# A nanobody against a SET domain lysine methyltransferase

The target is a SET domain-containing protein-lysine N-methyltransferase: MIKTFVKKSHIHNFGIFAGQDIPVGTRIIEYTGELIDKKEEARREKQNEKIGITYIFDVNDRYSIDAAIGGNNSKYINHSCDPNCDAERFKNRVFLYSNKFIPKGNELTVDYAFDSKEPLEVCHCGSPKCRGFINEI

The starting nanobody, numbered sequentially along its chain: QVQLQESGGGLVQAGGSLRLSCAASGSDIRIAAMGWYRQAPGKEREFVAAITRGGNIEYADSVKGRFTISRDNAKNTVYLQMNSLKPEDTAVYYCAVDDVESDGEKYWGQGTQVTVSS

Modelled complex:
Amino acid sequence: MIKTFVKKSHIHNFGIFAGQDIPVGTRIIEYTGELIDKKEEARREKQNEKIGITYIFDVNDRYSIDAAIGGNNSKYINHSCDPNCDAERFKNRVFLYSNKFIPKGNELTVDYAFDSKEPLEVCHCGSPKCRGFINEI
Amino acid sequence: QVQLQESGGGLVQAGGSLRLSCAASGSDIRIAAMGWYRQAPGKEREFVAAITRGGNIEYADSVKGRFTISRDNAKNTVYLQMNSLKPEDTAVYYCAVDDVESDGEKYWGQGTQVTVSS
């Protein structure tokens, strides 16, 4: 079981961090929570917009996972345009895997890859390779 | 369960090339990561190279520029092209794979011997 911890992030709010060195291609943590359909997701996102916080992670065309209840440290994962983790989706579950070596103490990140048709969200990931927006081109 | 079939090892002179293959099979599997490790007699098993399903690659410093890892996701097969081989590359090479439902445990091949003569 890979060690992780949560602390204040230089990217955004709180983040999840490596508690040990992590080789490439390592399963780090499952993104746990409630499996919800797209209608319930839309209803919850409307409420989440009012408070400015969401822990909903897209899974597939039918479902998402809401980590607000039953979530773990993975719900704090932040976006980077040059991430060190990939999300592997299988059987309505989501697993975070390292996509490069991650030294102990480094923040874990994924590319949220918001649809380019969504409103632009400015990116503050701090990466030298930052594309300026969380959205894809 | 995941089963691994390794092939491609052997004896080669220094400066030569070999290509290793490893095919993963099993019912209801999703191989997130595949890679190669090696173990010389009397030494610890060491990392050689790994590739994720998304195509992200890492090499050990000692093999960068000489070895190339690739994978065929449809066949769940990983390859290691080893060029400019040195006597120091002599080892048993082990395929390693990570199936998403294995709870972080790796599946290991039986190993294939690579011997590089001077």

All structures and binding outcomes here come from computation, and none has been measured.

## CDR2 and CDR3 against the target's loops

The first step mutates the binder's asparagine 56 to tyrosine in CDR2 and aspartate 98 to lysine in CDR3. Asn56 rests against target Asn99, while Asp98 hydrogen-bonds to target Tyr97. The pair is expected to hurt badly, so the starting design remains the incumbent, the best so far. No reliable bound pose emerges. Added bulk or the reversed charge could be responsible, but the two cannot be separated.

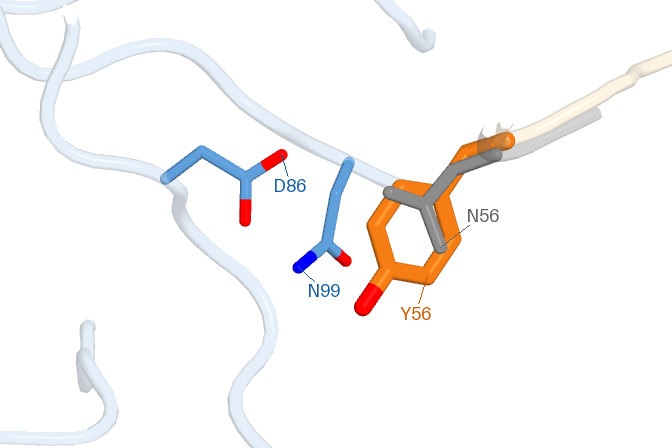
Asparagine 56 to tyrosine near target Asp86 and Asn99, with the old side chain gray, the new one orange and target residues blue. The close-ups each come from a single predicted structure, whose polar contacts are dashed; only those that persist from model to model count as bonds in the text.

Next come arginine 53 to alanine in CDR2 and aspartate 103 to glutamate in CDR3. Both original residues form salt bridges, Arg53 with target Glu88 and Asp103 with target Arg27. This step is also expected to hurt greatly, and the variant cannot be placed with confidence. Alanine cannot make a salt bridge, and glutamate, though still negative, may be too long to preserve the other.

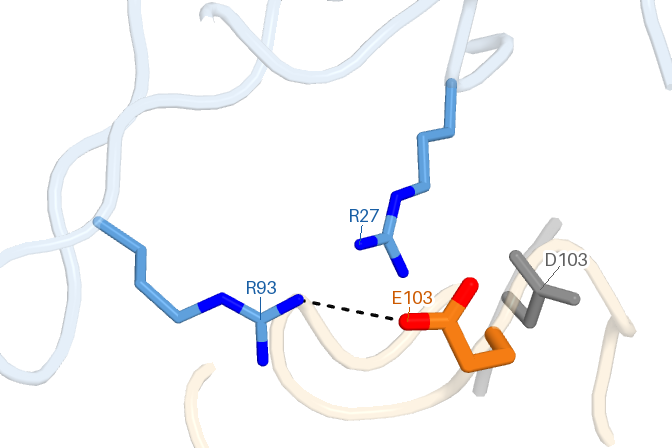
Aspartate 103 to glutamate, with target Arg27 and Arg93.

Two CDR2 mutations follow, alanine 50 to isoleucine and glutamate 58 to lysine. Ala50 grazes target Val24, and Glu58 hydrogen-bonds to that valine's backbone. Together they are expected to hurt severely. Without a dependable pose, one can only suggest that isoleucine crowds the valine or that lysine is repelled by nearby target Lys100.

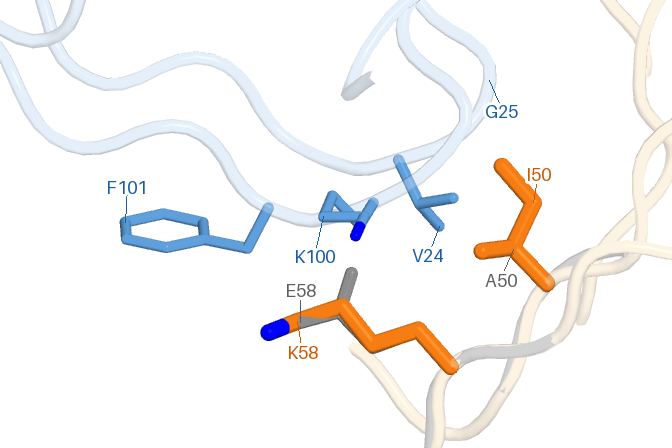
Glutamate 58 to lysine and alanine 50 to isoleucine, overlaid on the earlier pose by target Val24, Lys100 and Phe101.

The next step changes asparagine 56 to histidine and, in CDR3, aspartate 99 to serine. Asn56 lies against target Asn99, and binder Asp99 only brushes target Tyr97. This is expected to help, and the variant becomes the incumbent. Both new residues keep their predecessors' contacts. Elsewhere, binder Glu58 shifts its hydrogen bond from the backbone of target Val24 to that of Phe101, and binder Glu101 loses its salt bridge to target Lys91. Shedding a negative charge near an acidic part of the target may be useful, but the contacts do not clearly explain the gain.

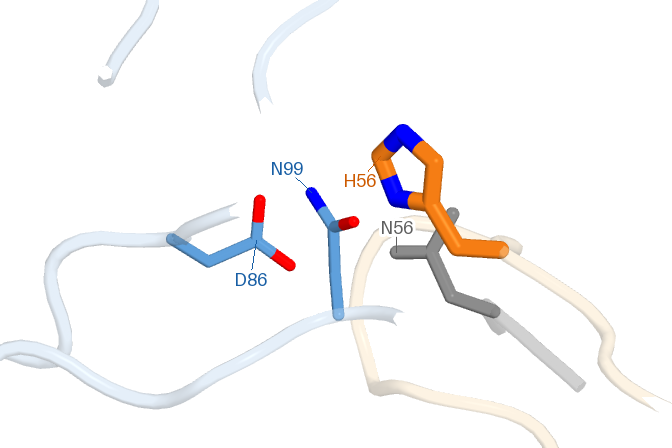
Asparagine 56 to histidine, with target Asp86 and Asn99.

## The strands around Phe90 and Tyr97

Now alanine 32 goes to phenylalanine in CDR1 and valine 100 to isoleucine in CDR3. Ala32 sits against target Glu88 and Tyr97. Val100 nestles among target Glu88, Phe90, Phe95 and Tyr97, with its backbone hydrogen-bonded to Arg27. The enlargements are expected to hurt considerably. Phe32 reaches farther, to target Gly25, Asp86 and Ser98, while Ile100 loses Phe95. Extra bulk may disturb a snug fit, so touching more residues need not be an advantage.

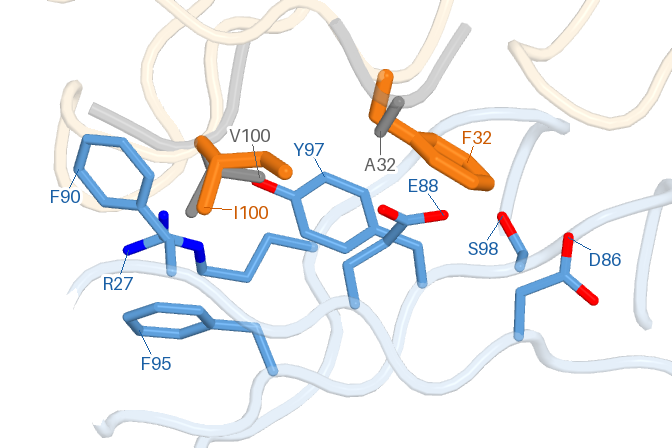
Valine 100 to isoleucine and alanine 32 to phenylalanine, among target Glu88, Phe90, Phe95 and Tyr97.

The following step makes side chains smaller, with isoleucine 29 to valine in CDR1 and aspartate 98 to glycine. Ile29 skims target Phe90, and in the incumbent Asp98 leans on target Gly25. These mutations are expected to hurt a great deal. Val29 still skims Phe90, but Gly98 has no stable partner. The CDR3 backbone rearranges its hydrogen bonds to target Arg27 and Tyr97, and binder Arg53 loses its bridge to target Glu88. Glycine's flexibility may let the loop settle differently, at its neighbors' expense.

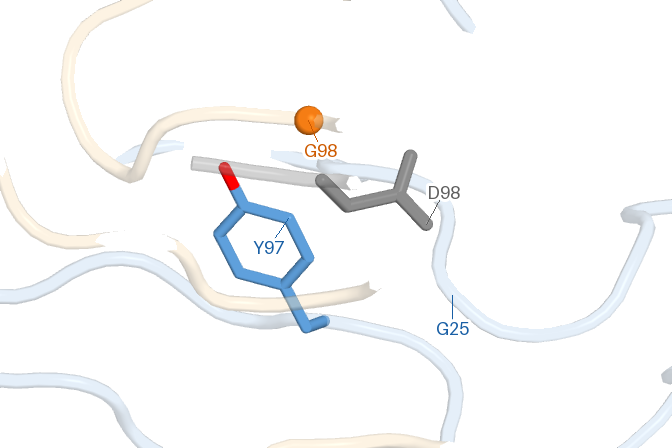
Aspartate 98 to glycine, with target Gly25 and Tyr97.

## CDR2 beside Asp82, Asp86 and Glu88

Within CDR2, glycine 54 changes to arginine and histidine 56 to arginine. Gly54 hardly reaches target Asp86, and His56 contacts target Asn99. The combination is expected to help and is carried forward as the incumbent. Arg54 lies against Asp86. Arg56 keeps the Asn99 contact and adds a salt bridge to target Asp82 and a hydrogen bond to the backbone of Pro83. Long, positive side chains plausibly suit this acidic patch well enough to offset Arg56's closeness to target Lys100, although neither mutation can take the credit alone.

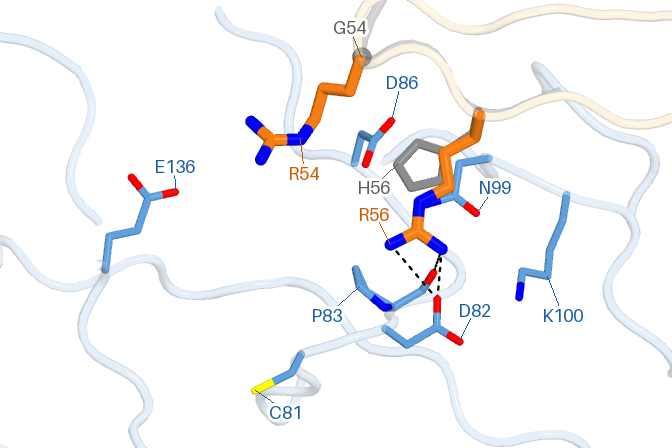
Histidine 56 to arginine and glycine 54 to arginine, near target Asp82, Pro83, Asp86, Asn99 and Lys100.

Another step pairs threonine 52 to lysine in CDR2 with serine 99 to tyrosine. Thr52 touches target Asn99, while binder Ser99 makes only glancing contact with target Tyr97. The change is expected to hurt heavily and yields no trustworthy pose. Both replacements are much larger and may not fit, and the lysine could also be uncomfortable near target Lys100.

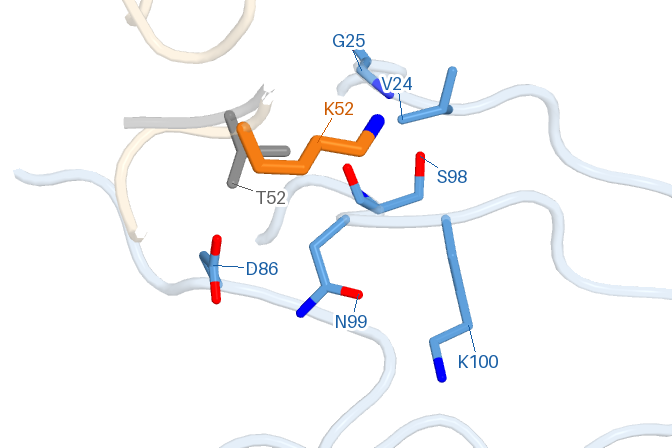
Threonine 52 to lysine, superposed on the earlier pose near target Asp86, Asn99 and Lys100.

Alanine 33 to serine, in CDR1, then accompanies arginine 53 to leucine. Ala33 lightly touches target Gly25, and Arg53 both packs against target Glu88 and forms a salt bridge with it. Here too the mutations are expected to hurt sharply, leaving the binding mode unresolved. Leucine, like alanine before it, offers the glutamate no countercharge, a likely cost even though serine's part is unknown.

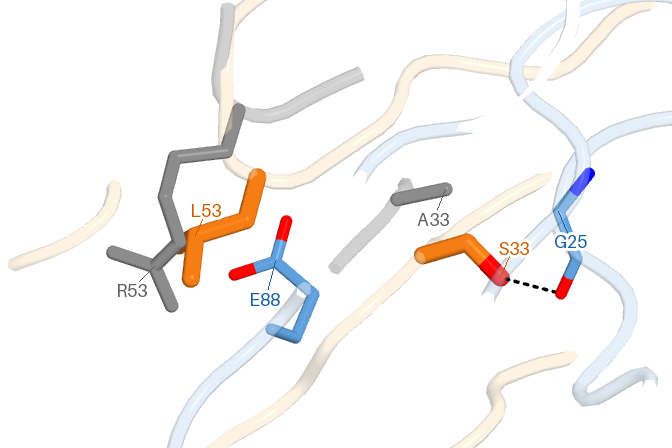
Arginine 53 to leucine and alanine 33 to serine, with target Gly25 and Glu88.

Mutating arginine 54 to glycine and arginine 56 to asparagine restores the starting CDR2. These arginines engage target Asp86 and the Asp82 loop, respectively. The reversal is expected to hurt, though less drastically than the other setbacks so far. Gly54 scarcely meets Asp86, and Asn56 retains only target Asn99. Because binder Ser99 is unchanged, the comparison supports a contribution from the arginine pair, probably through its reach and charge.

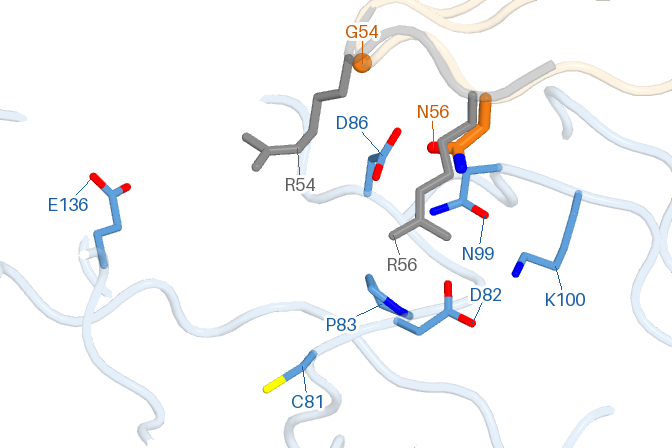
Arginine 56 to asparagine and arginine 54 to glycine, near target Asp82, Pro83, Asp86 and Asn99.

The next mutations are alanine 32 to leucine and arginine 53 to histidine. Both original residues contact target Glu88, and Ala32 also meets Tyr97. They are expected to hurt substantially. Leu32 keeps the same partners, and His53 hydrogen-bonds to both. Binder Arg54 gains a salt bridge to target Asp86, but binder Asp28 loses target Phe90 and Lys91. A mostly neutral histidine may be a poor substitute for arginine, or leucine may push CDR1 out of position.

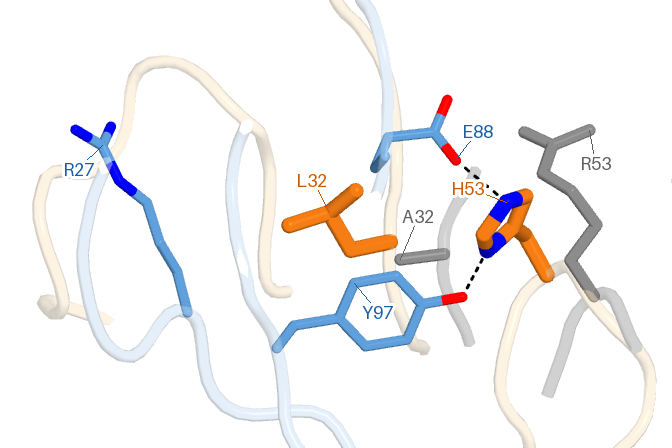
Alanine 32 to leucine and arginine 53 to histidine, with target Arg27, Glu88 and Tyr97.

## CDR1 at Phe90 and Lys91

This step mutates aspartate 28 to asparagine in CDR1 and valine 100 to leucine. Asp28 rests on target Phe90 and forms a salt bridge with Lys91, while Val100 occupies the target's aromatic cluster. The variant is expected to hurt binding markedly. Asn28 makes no lasting contact, suggesting that aspartate's charge holds it in place. Leu100 keeps the backbone bond to target Arg27 but, like isoleucine, loses Phe95, so valine's compact shape may matter.

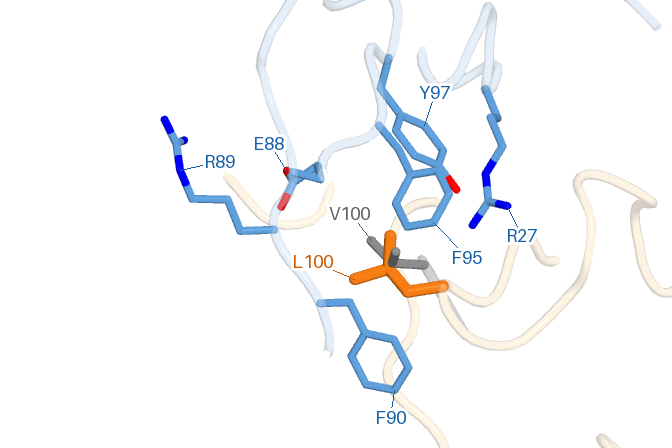
Valine 100 to leucine, among target Arg27, Glu88, Phe90, Phe95 and Tyr97.

Aspartate 28 to glutamine is then combined with arginine 54 to lysine. Asp28 engages target Phe90 and Lys91, and Arg54 lies on target Asp86. The pairing is expected to hurt by a wide margin. Gln28 only brushes its former partners, while Lys54 stays on Asp86 but approaches the like-charged target Arg89. A second neutral amide losing the salt bridge strengthens the case for aspartate, though repulsion at position 54 may contribute.

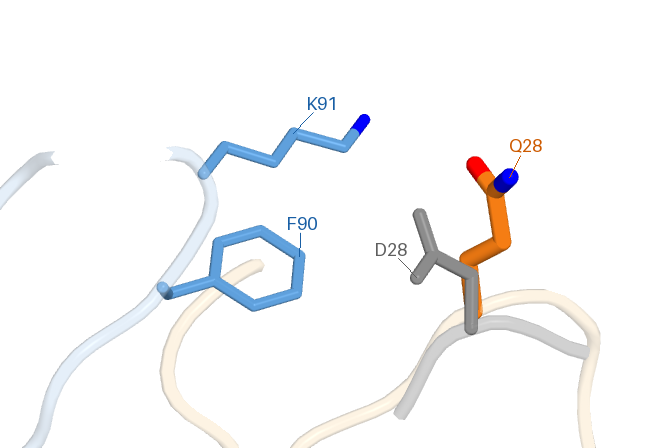
Aspartate 28 to glutamine, with target Phe90 and Lys91.

## Around Gly25, Tyr97 and the adjoining loops

Here arginine 56 goes to tyrosine and serine 99 to tyrosine. Arg56 spans target Asp82, Pro83 and Asn99, whereas binder Ser99 just grazes target Tyr97. The two tyrosines are expected to hurt badly, and no convincing complex is predicted. Tyrosine cannot reproduce the Asp82 salt bridge. Each mutation has also appeared in an earlier variant without a reliable pose, hinting that this large ring suits neither site.

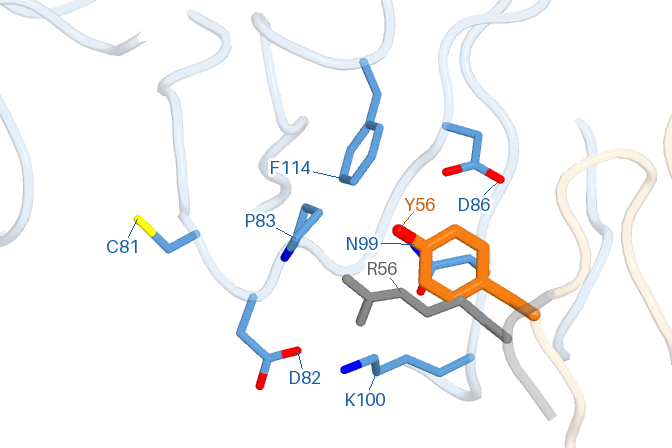
Arginine 56 to tyrosine, near target Asp82, Pro83, Asn99 and Lys100.

Threonine 52 to glutamine comes with valine 100 to tryptophan. Thr52 adjoins target Asn99, and Val100 sits against target Phe90, Phe95 and Tyr97. This step is expected to hurt severely, with the pose left uncertain. Tryptophan probably overfills a site where even leucine and isoleucine lose a contact, and glutamine may add crowding of its own.

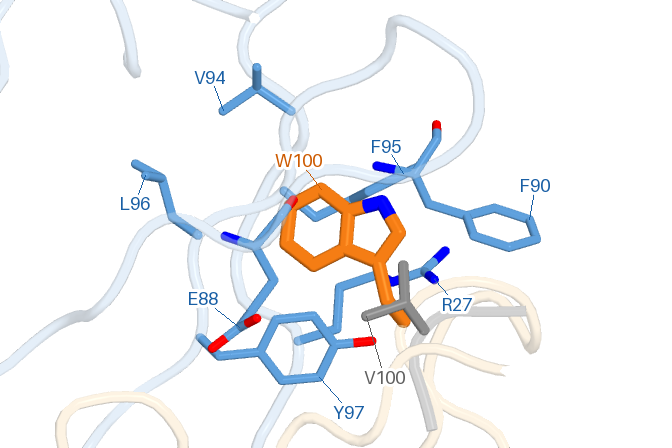
Valine 100 to tryptophan, overlaid on the earlier pose among target Glu88, Phe90, Phe95 and Tyr97.

A further step changes arginine 56 to histidine and aspartate 98 to tyrosine. Arg56 bridges to target Asp82, and Asp98 contacts target Gly25. These mutations are expected to hurt greatly. His56 keeps only target Asn99. Tyr98 extends to target Thr26, while binder Asp28 slips off target Phe90 and Ala32 off Glu88. Histidine served in an earlier incumbent, so the size of the loss suggests that tyrosine adds to the cost of losing the salt bridge.

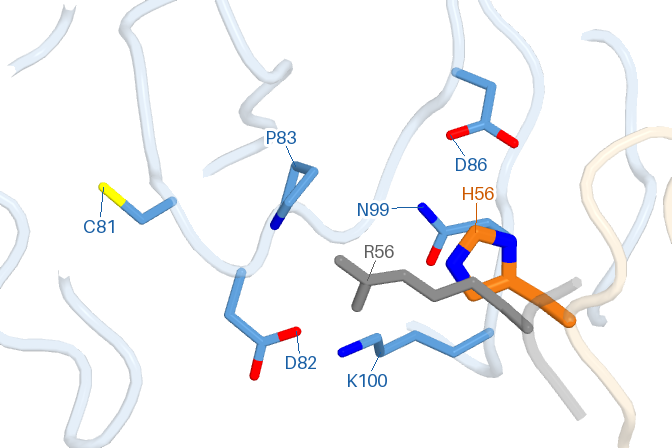
Arginine 56 to histidine, near target Asp82, Pro83, Asp86 and Asn99.

Alanine 33 to arginine is paired with serine 99 to asparagine. The original residues make only faint contact, with target Gly25 and Tyr97 respectively. The pair is expected to hurt heavily, and no pose can be assigned confidently. Arginine may simply have no room, since a faint contact does not guarantee empty space.

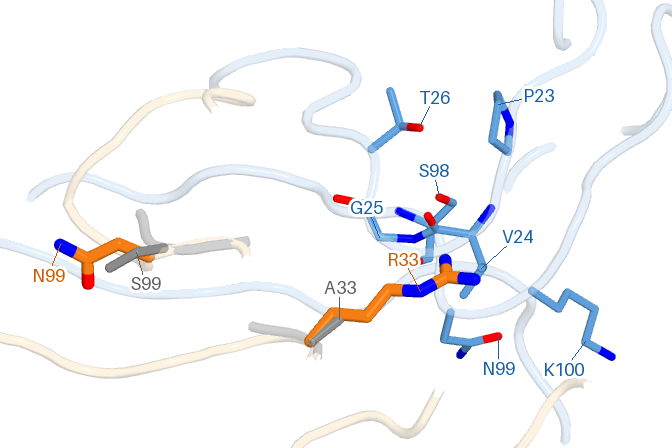
Alanine 33 to arginine and serine 99 to asparagine, superposed on the earlier pose near target Val24, Gly25 and Asn99.

## The whole interface

The best design overall carries glycine 54 to arginine, asparagine 56 to arginine and aspartate 99 to serine: QVQLQESGGGLVQAGGSLRLSCAASGSDIRIAAMGWYRQAPGKEREFVAAITRRGRIEYADSVKGRFTISRDNAKNTVYLQMNSLKPEDTAVYYCAVDSVESDGEKYWGQGTQVTVSS

It is predicted to bind far better than the starting design, although its modelled interface is only moderately confident.

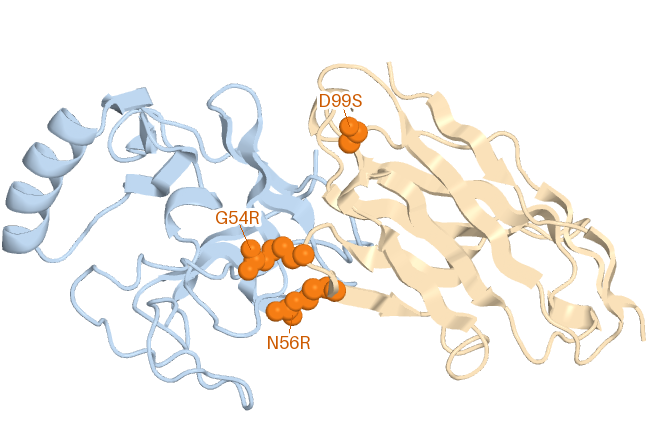
The final complex, with the target pale blue, the binder pale orange and side chains that differ from the start as orange spheres.

The predictions favor a CDR2 that meets the target's acidic patch with arginines: Arg53 at target Glu88, Arg54 at Asp86 and Arg56 at Asp82. They also favor retaining the binder's acids, with Asp28 facing target Lys91, Asp103 facing Arg27, Glu58 at the Phe101 backbone and Asp98 beside Gly25. Between these polar contacts, compact binder Val100 fits the target's Phe90, Phe95 and Tyr97.

Small side chains are preferred at binder positions 32, 33, 50, 52 and 99. The predictions argue against enlarging these or Val100, neutralizing Asp28 or Arg53, and substituting glycine at position 98. Because mutations always came in pairs, each single-position preference remains an inference.